An arginine, long and positively charged, projects from an alanine-rich helix of the target, a bacterial GIY-YIG domain-containing protein. The binder is a nanobody modelled against this helix and a neighbouring, largely hydrophobic strand. Nothing here is measured: structures and outcomes alike are computed predictions.

Target: MTCFVYVLGSAGKARYLTYVGWTLDVERRLAQHNNGSGARSTRGRNWILLHVEQYATRQEAMSREWHLKRDRAFRKSLVRRATAAANISAPHSGTDC

Starting binder: QVQLVESGGGLVQAGGSLRLSCAASGRTSNVISMGWFRQAPGKEREFVAAIHWYGSSTYYADSVKGRFTISRDNAKNTVYLQMNSLKPEDTAVYYCAAGLLELIPKNPEYVDYWGQGTQVTVSS

A model of the two together, with the target as the first chain:
Amino acid sequence: MTCFVYVLGSAGKARYLTYVGWTLDVERRLAQHNNGSGARSTRGRNWILLHVEQYATRQEAMSREWHLKRDRAFRKSLVRRATAAANISAPHSGTDC
Amino acid sequence: QVQLVESGGGLVQAGGSLRLSCAASGRTSNVISMGWFRQAPGKEREFVAAIHWYGSSTYYADSVKGRFTISRDNAKNTVYLQMNSLKPEDTAVYYCAAGLLELIPKNPEYVDYWGQGTQVTVSS
Repeated sequence: MTCFVYVLGSAGKARYLTYVGWTLDVERRLAQHNNGSGARSTRGRNWILLHVEQYATRQEAMSREWHLKRDRAFRKSLVRRATAAANISAPHSGTDC
Repeated sequence: QVQLVESGGGLVQAGGSLRLSCAASGRTSNVISMGWFRQAPGKEREFVAAIHWYGSSTYYADSVKGRFTISRDNAKNTVYLQMNSLKPEDTAVYYCAAGLLELIPKNPEYVDYWGQGTQVTVSS
């Protein structure tokens, strides 16, 4: 059995939000969050996957999810990297001018 | 550590087809995106195509849209590039690329791992 712990990001109008969860199927769960059937706190926003980890058991995934929900510094680092990547307009732009 | 191994390159006539494979091994669980870049002699490495590892999103350079198709097989940790209607201008070394965050490997600064490359030569 393969379990996943994940962090989602959403740029939003006022602030960048993150969401931490675990699942057996990342693709399906991400789609649920984006169509409003995921969680109450994720409704009404567009979400991208910032981070994923794989674990062999539900217990390991649930424990990691708990720690990630409390690790604001790590989640902020994910947001910073995602924000920097979004500011780049094209592949091989080289035009960093 | 993630290692990427490309295969499927070779010589093909213009108008022909070729399928590239890139197998990922090592600590692949955190890979969120994979894709392909290419480098022709005397030119910079350029983006070709990318795929989200946990979604349906695909991305293509304008020069290959409609001719190339990227796909994935997560059970094999492998991404494929189906290249149809090949032109001499497609001649290059093709590099597999992988990203560990939700970064589209369109920007080489955000590519975390590179393969060694496979040669594709399109003759008339």

Numbering is sequential along each chain, with no antibody scheme. At the start, the arginine, target R81, forms a salt bridge with binder D112, while binder I32, H52 and Y54 gather around L49 on the target strand. Each mutant is made from the working design, the best binder so far, and compared with it.

Q: Does S29F sacrifice predicted binding strength?

A: No, predicted strength is about preserved. In CDR1, serine rests against target Q54, and phenylalanine also reaches E53. The added contact brings no clear benefit, so serine stays.

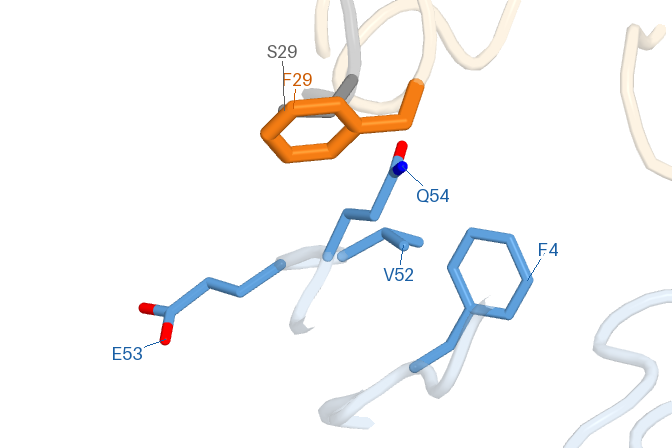
S29F near target E53 and Q54, with the old side chain gray, the new one orange and target residues blue. Throughout, dashed lines are the polar contacts of just the one model drawn; some don't hold up in repeat predictions, and the text doesn't count them.

Q: If you try Y110K, what outcome do you anticipate?

A: A large predicted decline. This CDR3 tyrosine lies on target A84, A85 and I88, and the mutant cannot be placed reliably. A charged lysine probably covers that nonpolar patch poorly compared with a flat ring.

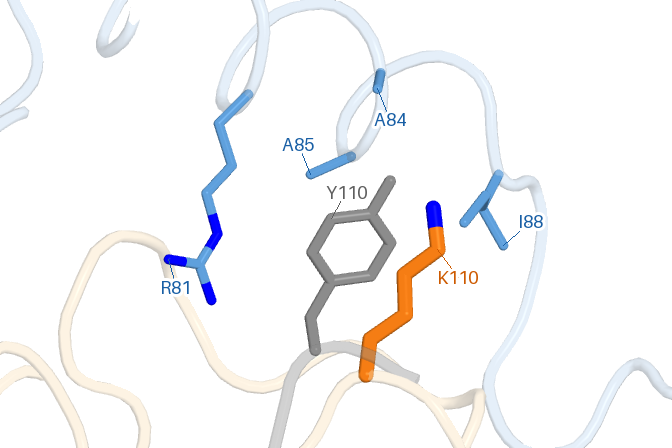
Y110K laid onto the earlier pose, beside target A84, A85 and I88.

Q: How does binding shift, if at all, with L101R and Y110I?

A: It shifts far downward in the prediction, leaving no convincing complex. In CDR3, L101 leans on target R81 and Y110 covers the helix nearby. Arginine may repel R81, and isoleucine may lack the ring's reach, but their effects cannot be separated.

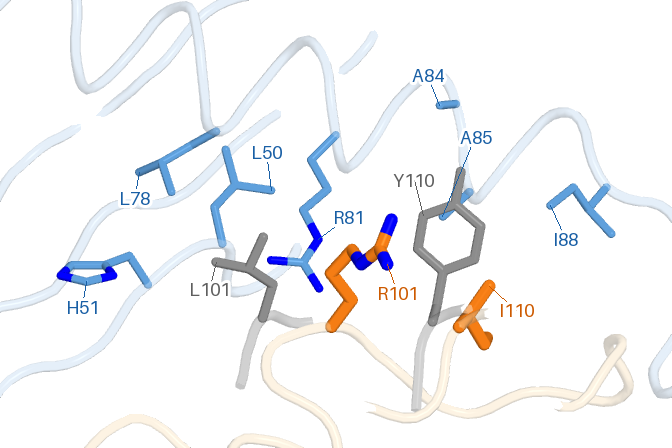
L101R and Y110I laid onto the earlier pose, near target R81, A84, A85 and I88.

Q: Is the mutant with N30W and Y54V a weaker or stronger partner?

A: Much weaker, by prediction, with no dependable pose. N30 in CDR1 only grazes target V52 and E53, whereas Y54 in CDR2 nestles against V26, L49 and V52. Valine may leave that surface uncovered, though the bulky tryptophan could also interfere.

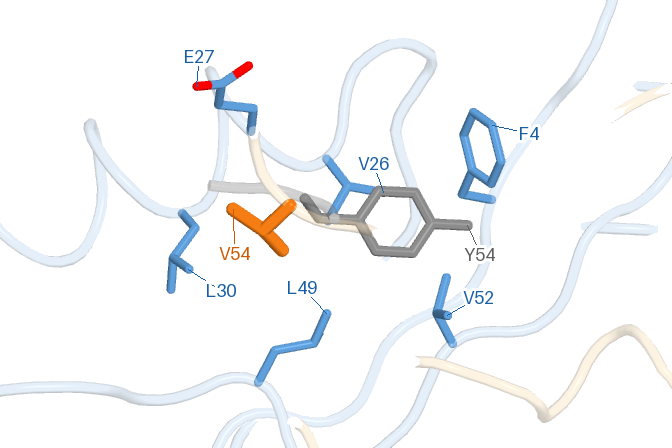
Y54V beside target V26, L49 and V52.

Q: Rate W53L, G99I, L103I and N107R together: helps, hurts, or neutral?

A: Helps predicted binding, and all four enter the working design. In CDR3, L103 has no consistent contact, but I103 meets target I48, A82, A85 and A86. Binder I99 newly brushes target R81, R107 keeps asparagine's contact with target I88, and CDR2 position 53 still has no regular partner.

The pose moves, bringing binder L101 against target A82 and adding a hydrogen bond between the backbones of binder E102 and target L49. Better hydrophobic packing is a plausible cause, but no single mutation can take the credit.

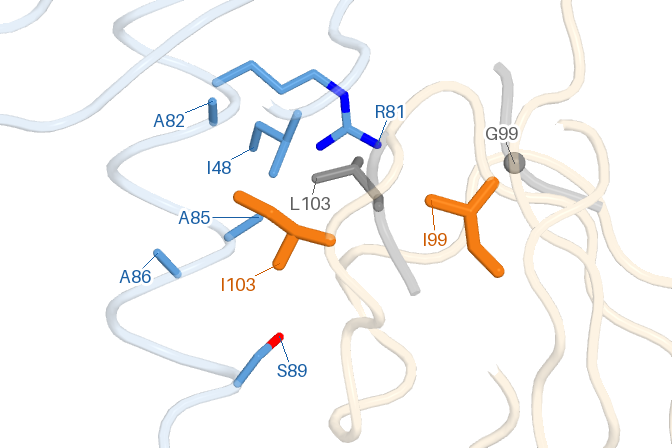
L103I and G99I with target I48, R81, A82, A85 and A86.

Q: For P105V with D112S, what is the direction of any change in binding?

A: Downward: predicted binding deteriorates sharply, and the pose becomes uncertain. In CDR3, P105 merely skims target S89, while D112 pairs with R81. Serine cannot make that salt bridge, although losing proline's rigidity may matter too.

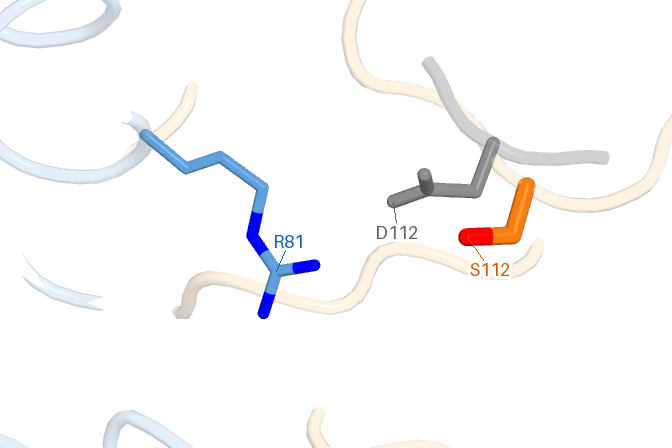
D112S opposite target R81.

Q: Does N30S sacrifice predicted binding strength?

A: No, predicted strength improves, and the mutation is kept. Asparagine lightly touches target V52 and E53, and serine only V52. Elsewhere, binder Y54 gains contact with target E27, while binder I32 loses target L50. These small changes do not clearly explain the gain.

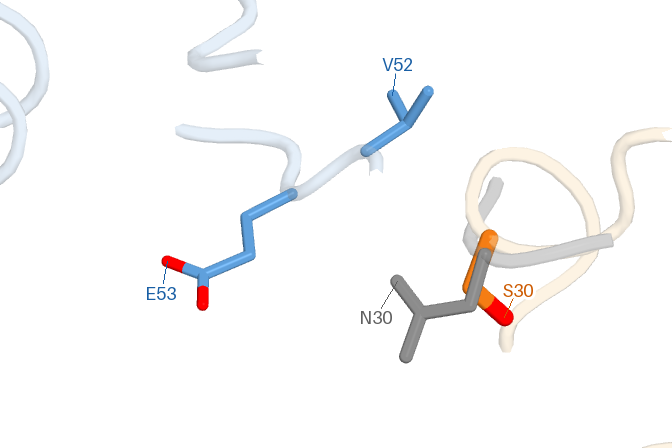
N30S next to target V52 and E53.

Q: If you try E102L, what do you expect for binding?

A: A steep predicted decline. This CDR3 glutamate sits against target I48 and L49, hydrogen bonding to the L49 backbone through both its own backbone and its side chain. Leucine's side chain cannot hydrogen bond, which may be why no reliable arrangement emerges.

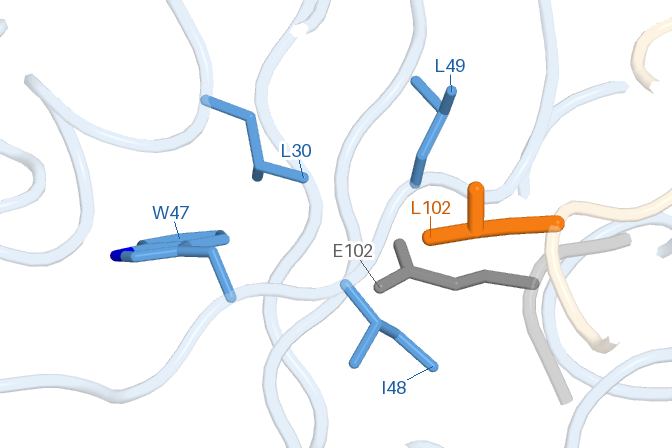
E102L alongside target I48 and L49.

Q: Can you tell how binding shifts, if at all, with P105T?

A: Modelled binding shifts sharply downward. Proline now has no lasting target contact, and threonine gains one with I88. However, binder S29 loses a hydrogen bond to target Q54, and binder Y54 parts from target E27. Proline may hold CDR3 in a shape that seats the other loops well.

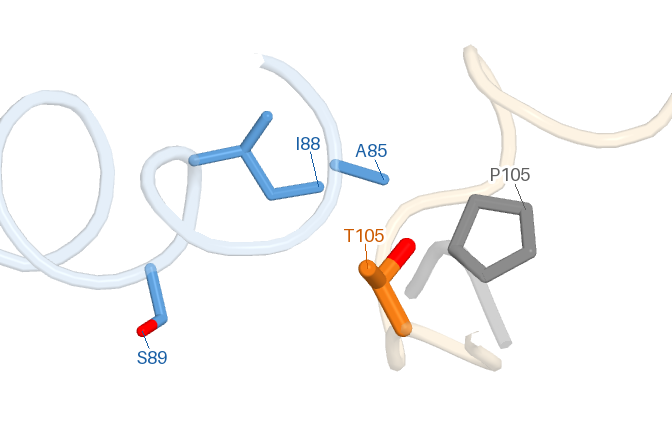
P105T near target A85, I88 and S89.

Q: Do Y54W and K106D make a weaker or stronger partner?

A: Far weaker, the prediction suggests, with no trustworthy placement. Binder Y54 fits against target V26, E27 and L49, while K106 in CDR3 just reaches target S89. Tryptophan may be too large for its place, but the charge reversal could also be responsible.

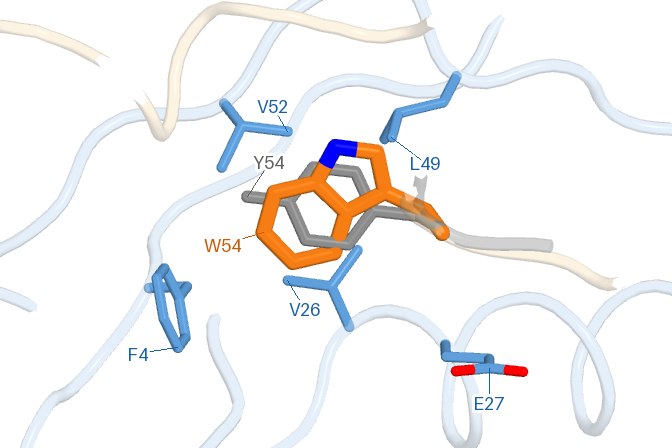
Y54W among target V26, E27 and L49.

Q: Rate S33I with H52M: helps, hurts, or neutral?

A: Helps greatly in the prediction, and both join the working design. By now neither S33 in CDR1 nor H52 in CDR2 consistently touches the target. I33 does not either, and M52 only brushes target L30 and L49. The contacts leave the large gain unexplained; perhaps these hydrophobic side chains support the loops.

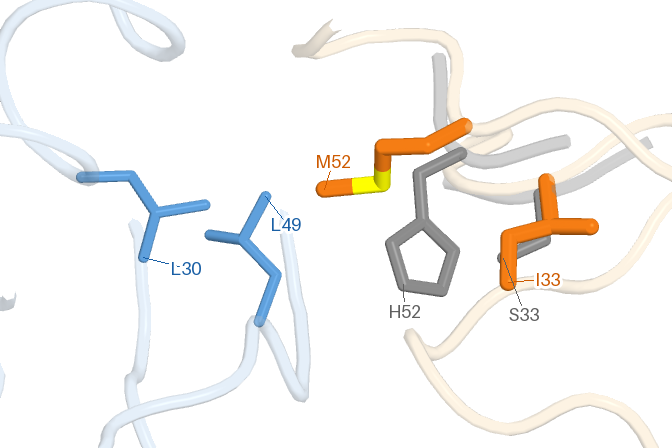
H52M and S33I with target L30 and L49.

Q: For S29G, I32V, L101F and E102R together, which way does binding move, if at all?

A: Downward: computed binding deteriorates badly, and no clear pose remains. Binder S29 hydrogen bonds to target Q54, and binder I32 covers target L49, H51 and V52. Binder L101 spans target L50, R81 and A82, while binder E102 holds the strand's backbone. Shrinking the first pair and enlarging the second could both spoil the fit, so the blame cannot be assigned.

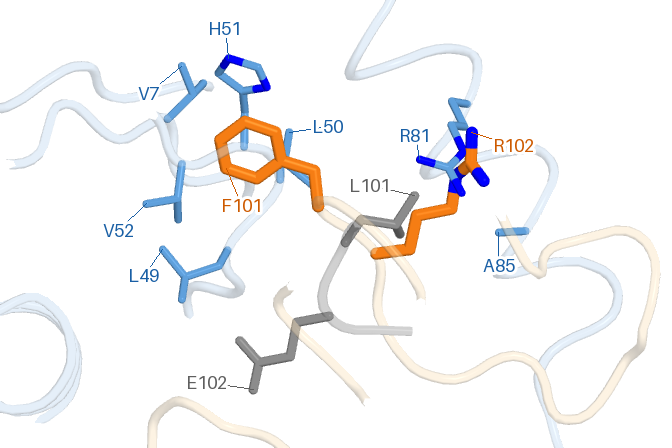
L101F and E102R laid onto the earlier pose, near target L49, L50 and R81.

Q: Do I33T and I104R sacrifice predicted binding strength?

A: Yes, much predicted strength is lost. Neither position has a stable target contact before or after, yet the pose changes and binder I103 leaves target I48, A82 and A86. The isoleucines may support CDR1 and CDR3 from within, a role that one or both polar replacements fill poorly.

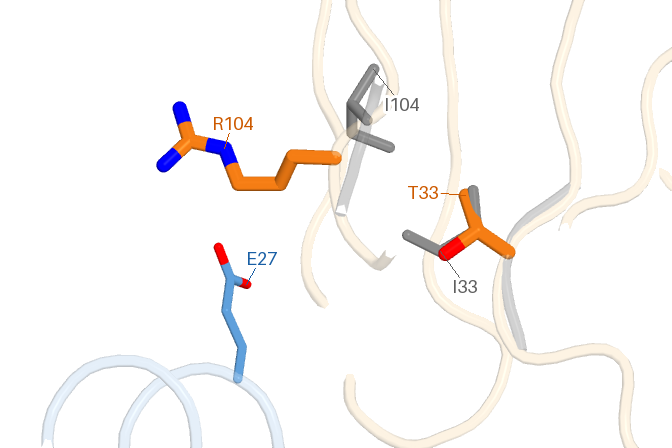
I104R and I33T with target E27, the old binder laid onto the new pose.

Q: If you try E102Q, what outcome do you anticipate?

A: Essentially no predicted change, so glutamate stays. Glutamine retains the contacts with target I48 and L49, including the hydrogen bonds. Binder S29 gains target F4, while binder I103 loses target I48, A82 and A86. Set beside E102L, this suggests that hydrogen bonding matters more here than charge.

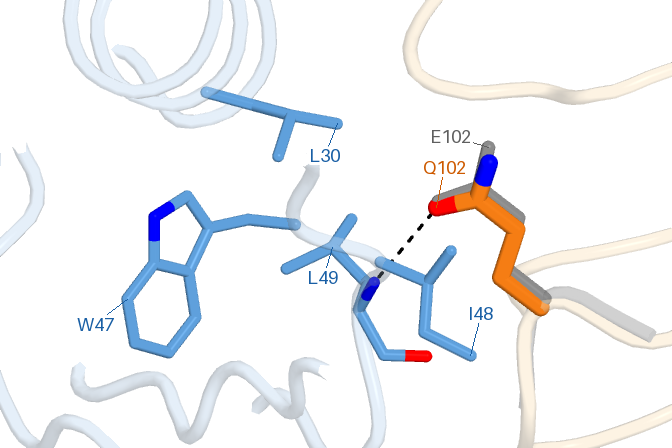
E102Q alongside target I48 and L49.

Q: How does binding shift, if at all, with I103M?

A: Predicted binding hardly shifts, and isoleucine stays. Methionine keeps target A85 and A86 but gives up I48 and A82. New contacts from binder S29 to target F4 and from binder R107 to target I88 may compensate.

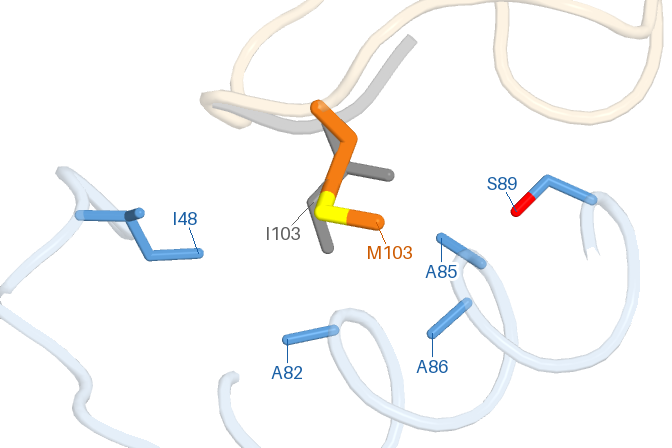
I103M with target I48, A82, A85 and A86.

Q: Is the mutant with Y54R, G55K, K106M and D112H a weaker or stronger partner?

A: Much weaker, as modelled, and its position on the target is unresolved. Beforehand, binder Y54 covers target V26, E27, L49 and V52, with binder G55 grazing E27. Binder K106 rests on target I88, and binder D112 pairs with target R81. Placing charge on a mostly hydrophobic patch and removing the salt bridge are both plausible causes.

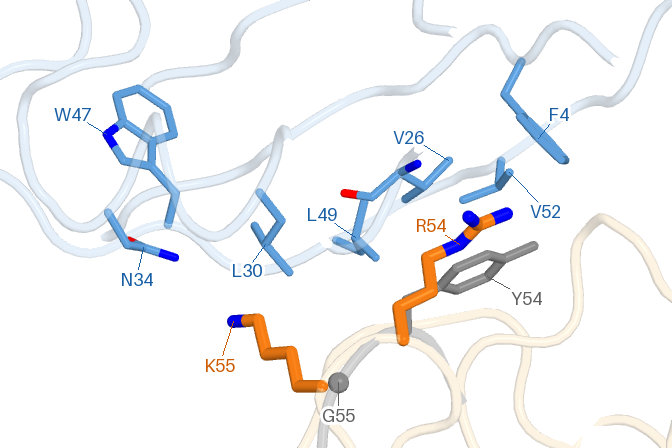
Y54R and G55K laid onto the earlier pose, near target V26, L49 and V52.

The best design overall carries N30S, S33I, H52M, W53L, G99I, L103I and N107R. It is predicted to bind far better than the start, with a confidently modelled interface.

Final binder: QVQLVESGGGLVQAGGSLRLSCAASGRTSSVIIMGWFRQAPGKEREFVAAIMLYGSSTYYADSVKGRFTISRDNAKNTVYLQMNSLKPEDTAVYYCAAILLEIIPKRPEYVDYWGQGTQVTVSS

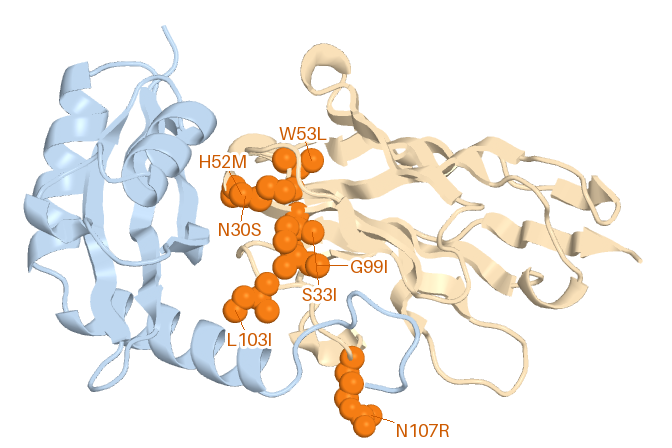
The final complex, with the target pale blue, the binder pale orange and side chains that differ from the start as orange spheres.

The predictions favor a binder that covers both the target's strand and its helix with hydrophobic side chains. Binder I32 and Y54 lie on the strand around target L49 and V52, binder L101 and I103 link strand to helix, and binder Y110 covers target A84 and A85. Methionine serves about equally well at binder position 103.

Among polar contacts, the favored designs have glutamate or glutamine at binder position 102 to hydrogen bond with the target L49 backbone. They also retain salt bridges from binder D112 to target R81 and from framework R72 to target E27, though neither is tested alone. Binder position 29 accepts serine or phenylalanine.

Around these contacts, the predictions favor binder S30, P105, and I33 together with M52. They argue against lysine at 110, leucine at 102 and threonine at 105. On the less certain evidence of combined mutations, they also discourage replacing binder Y54, L101 or D112, or making positions 33 and 104 polar.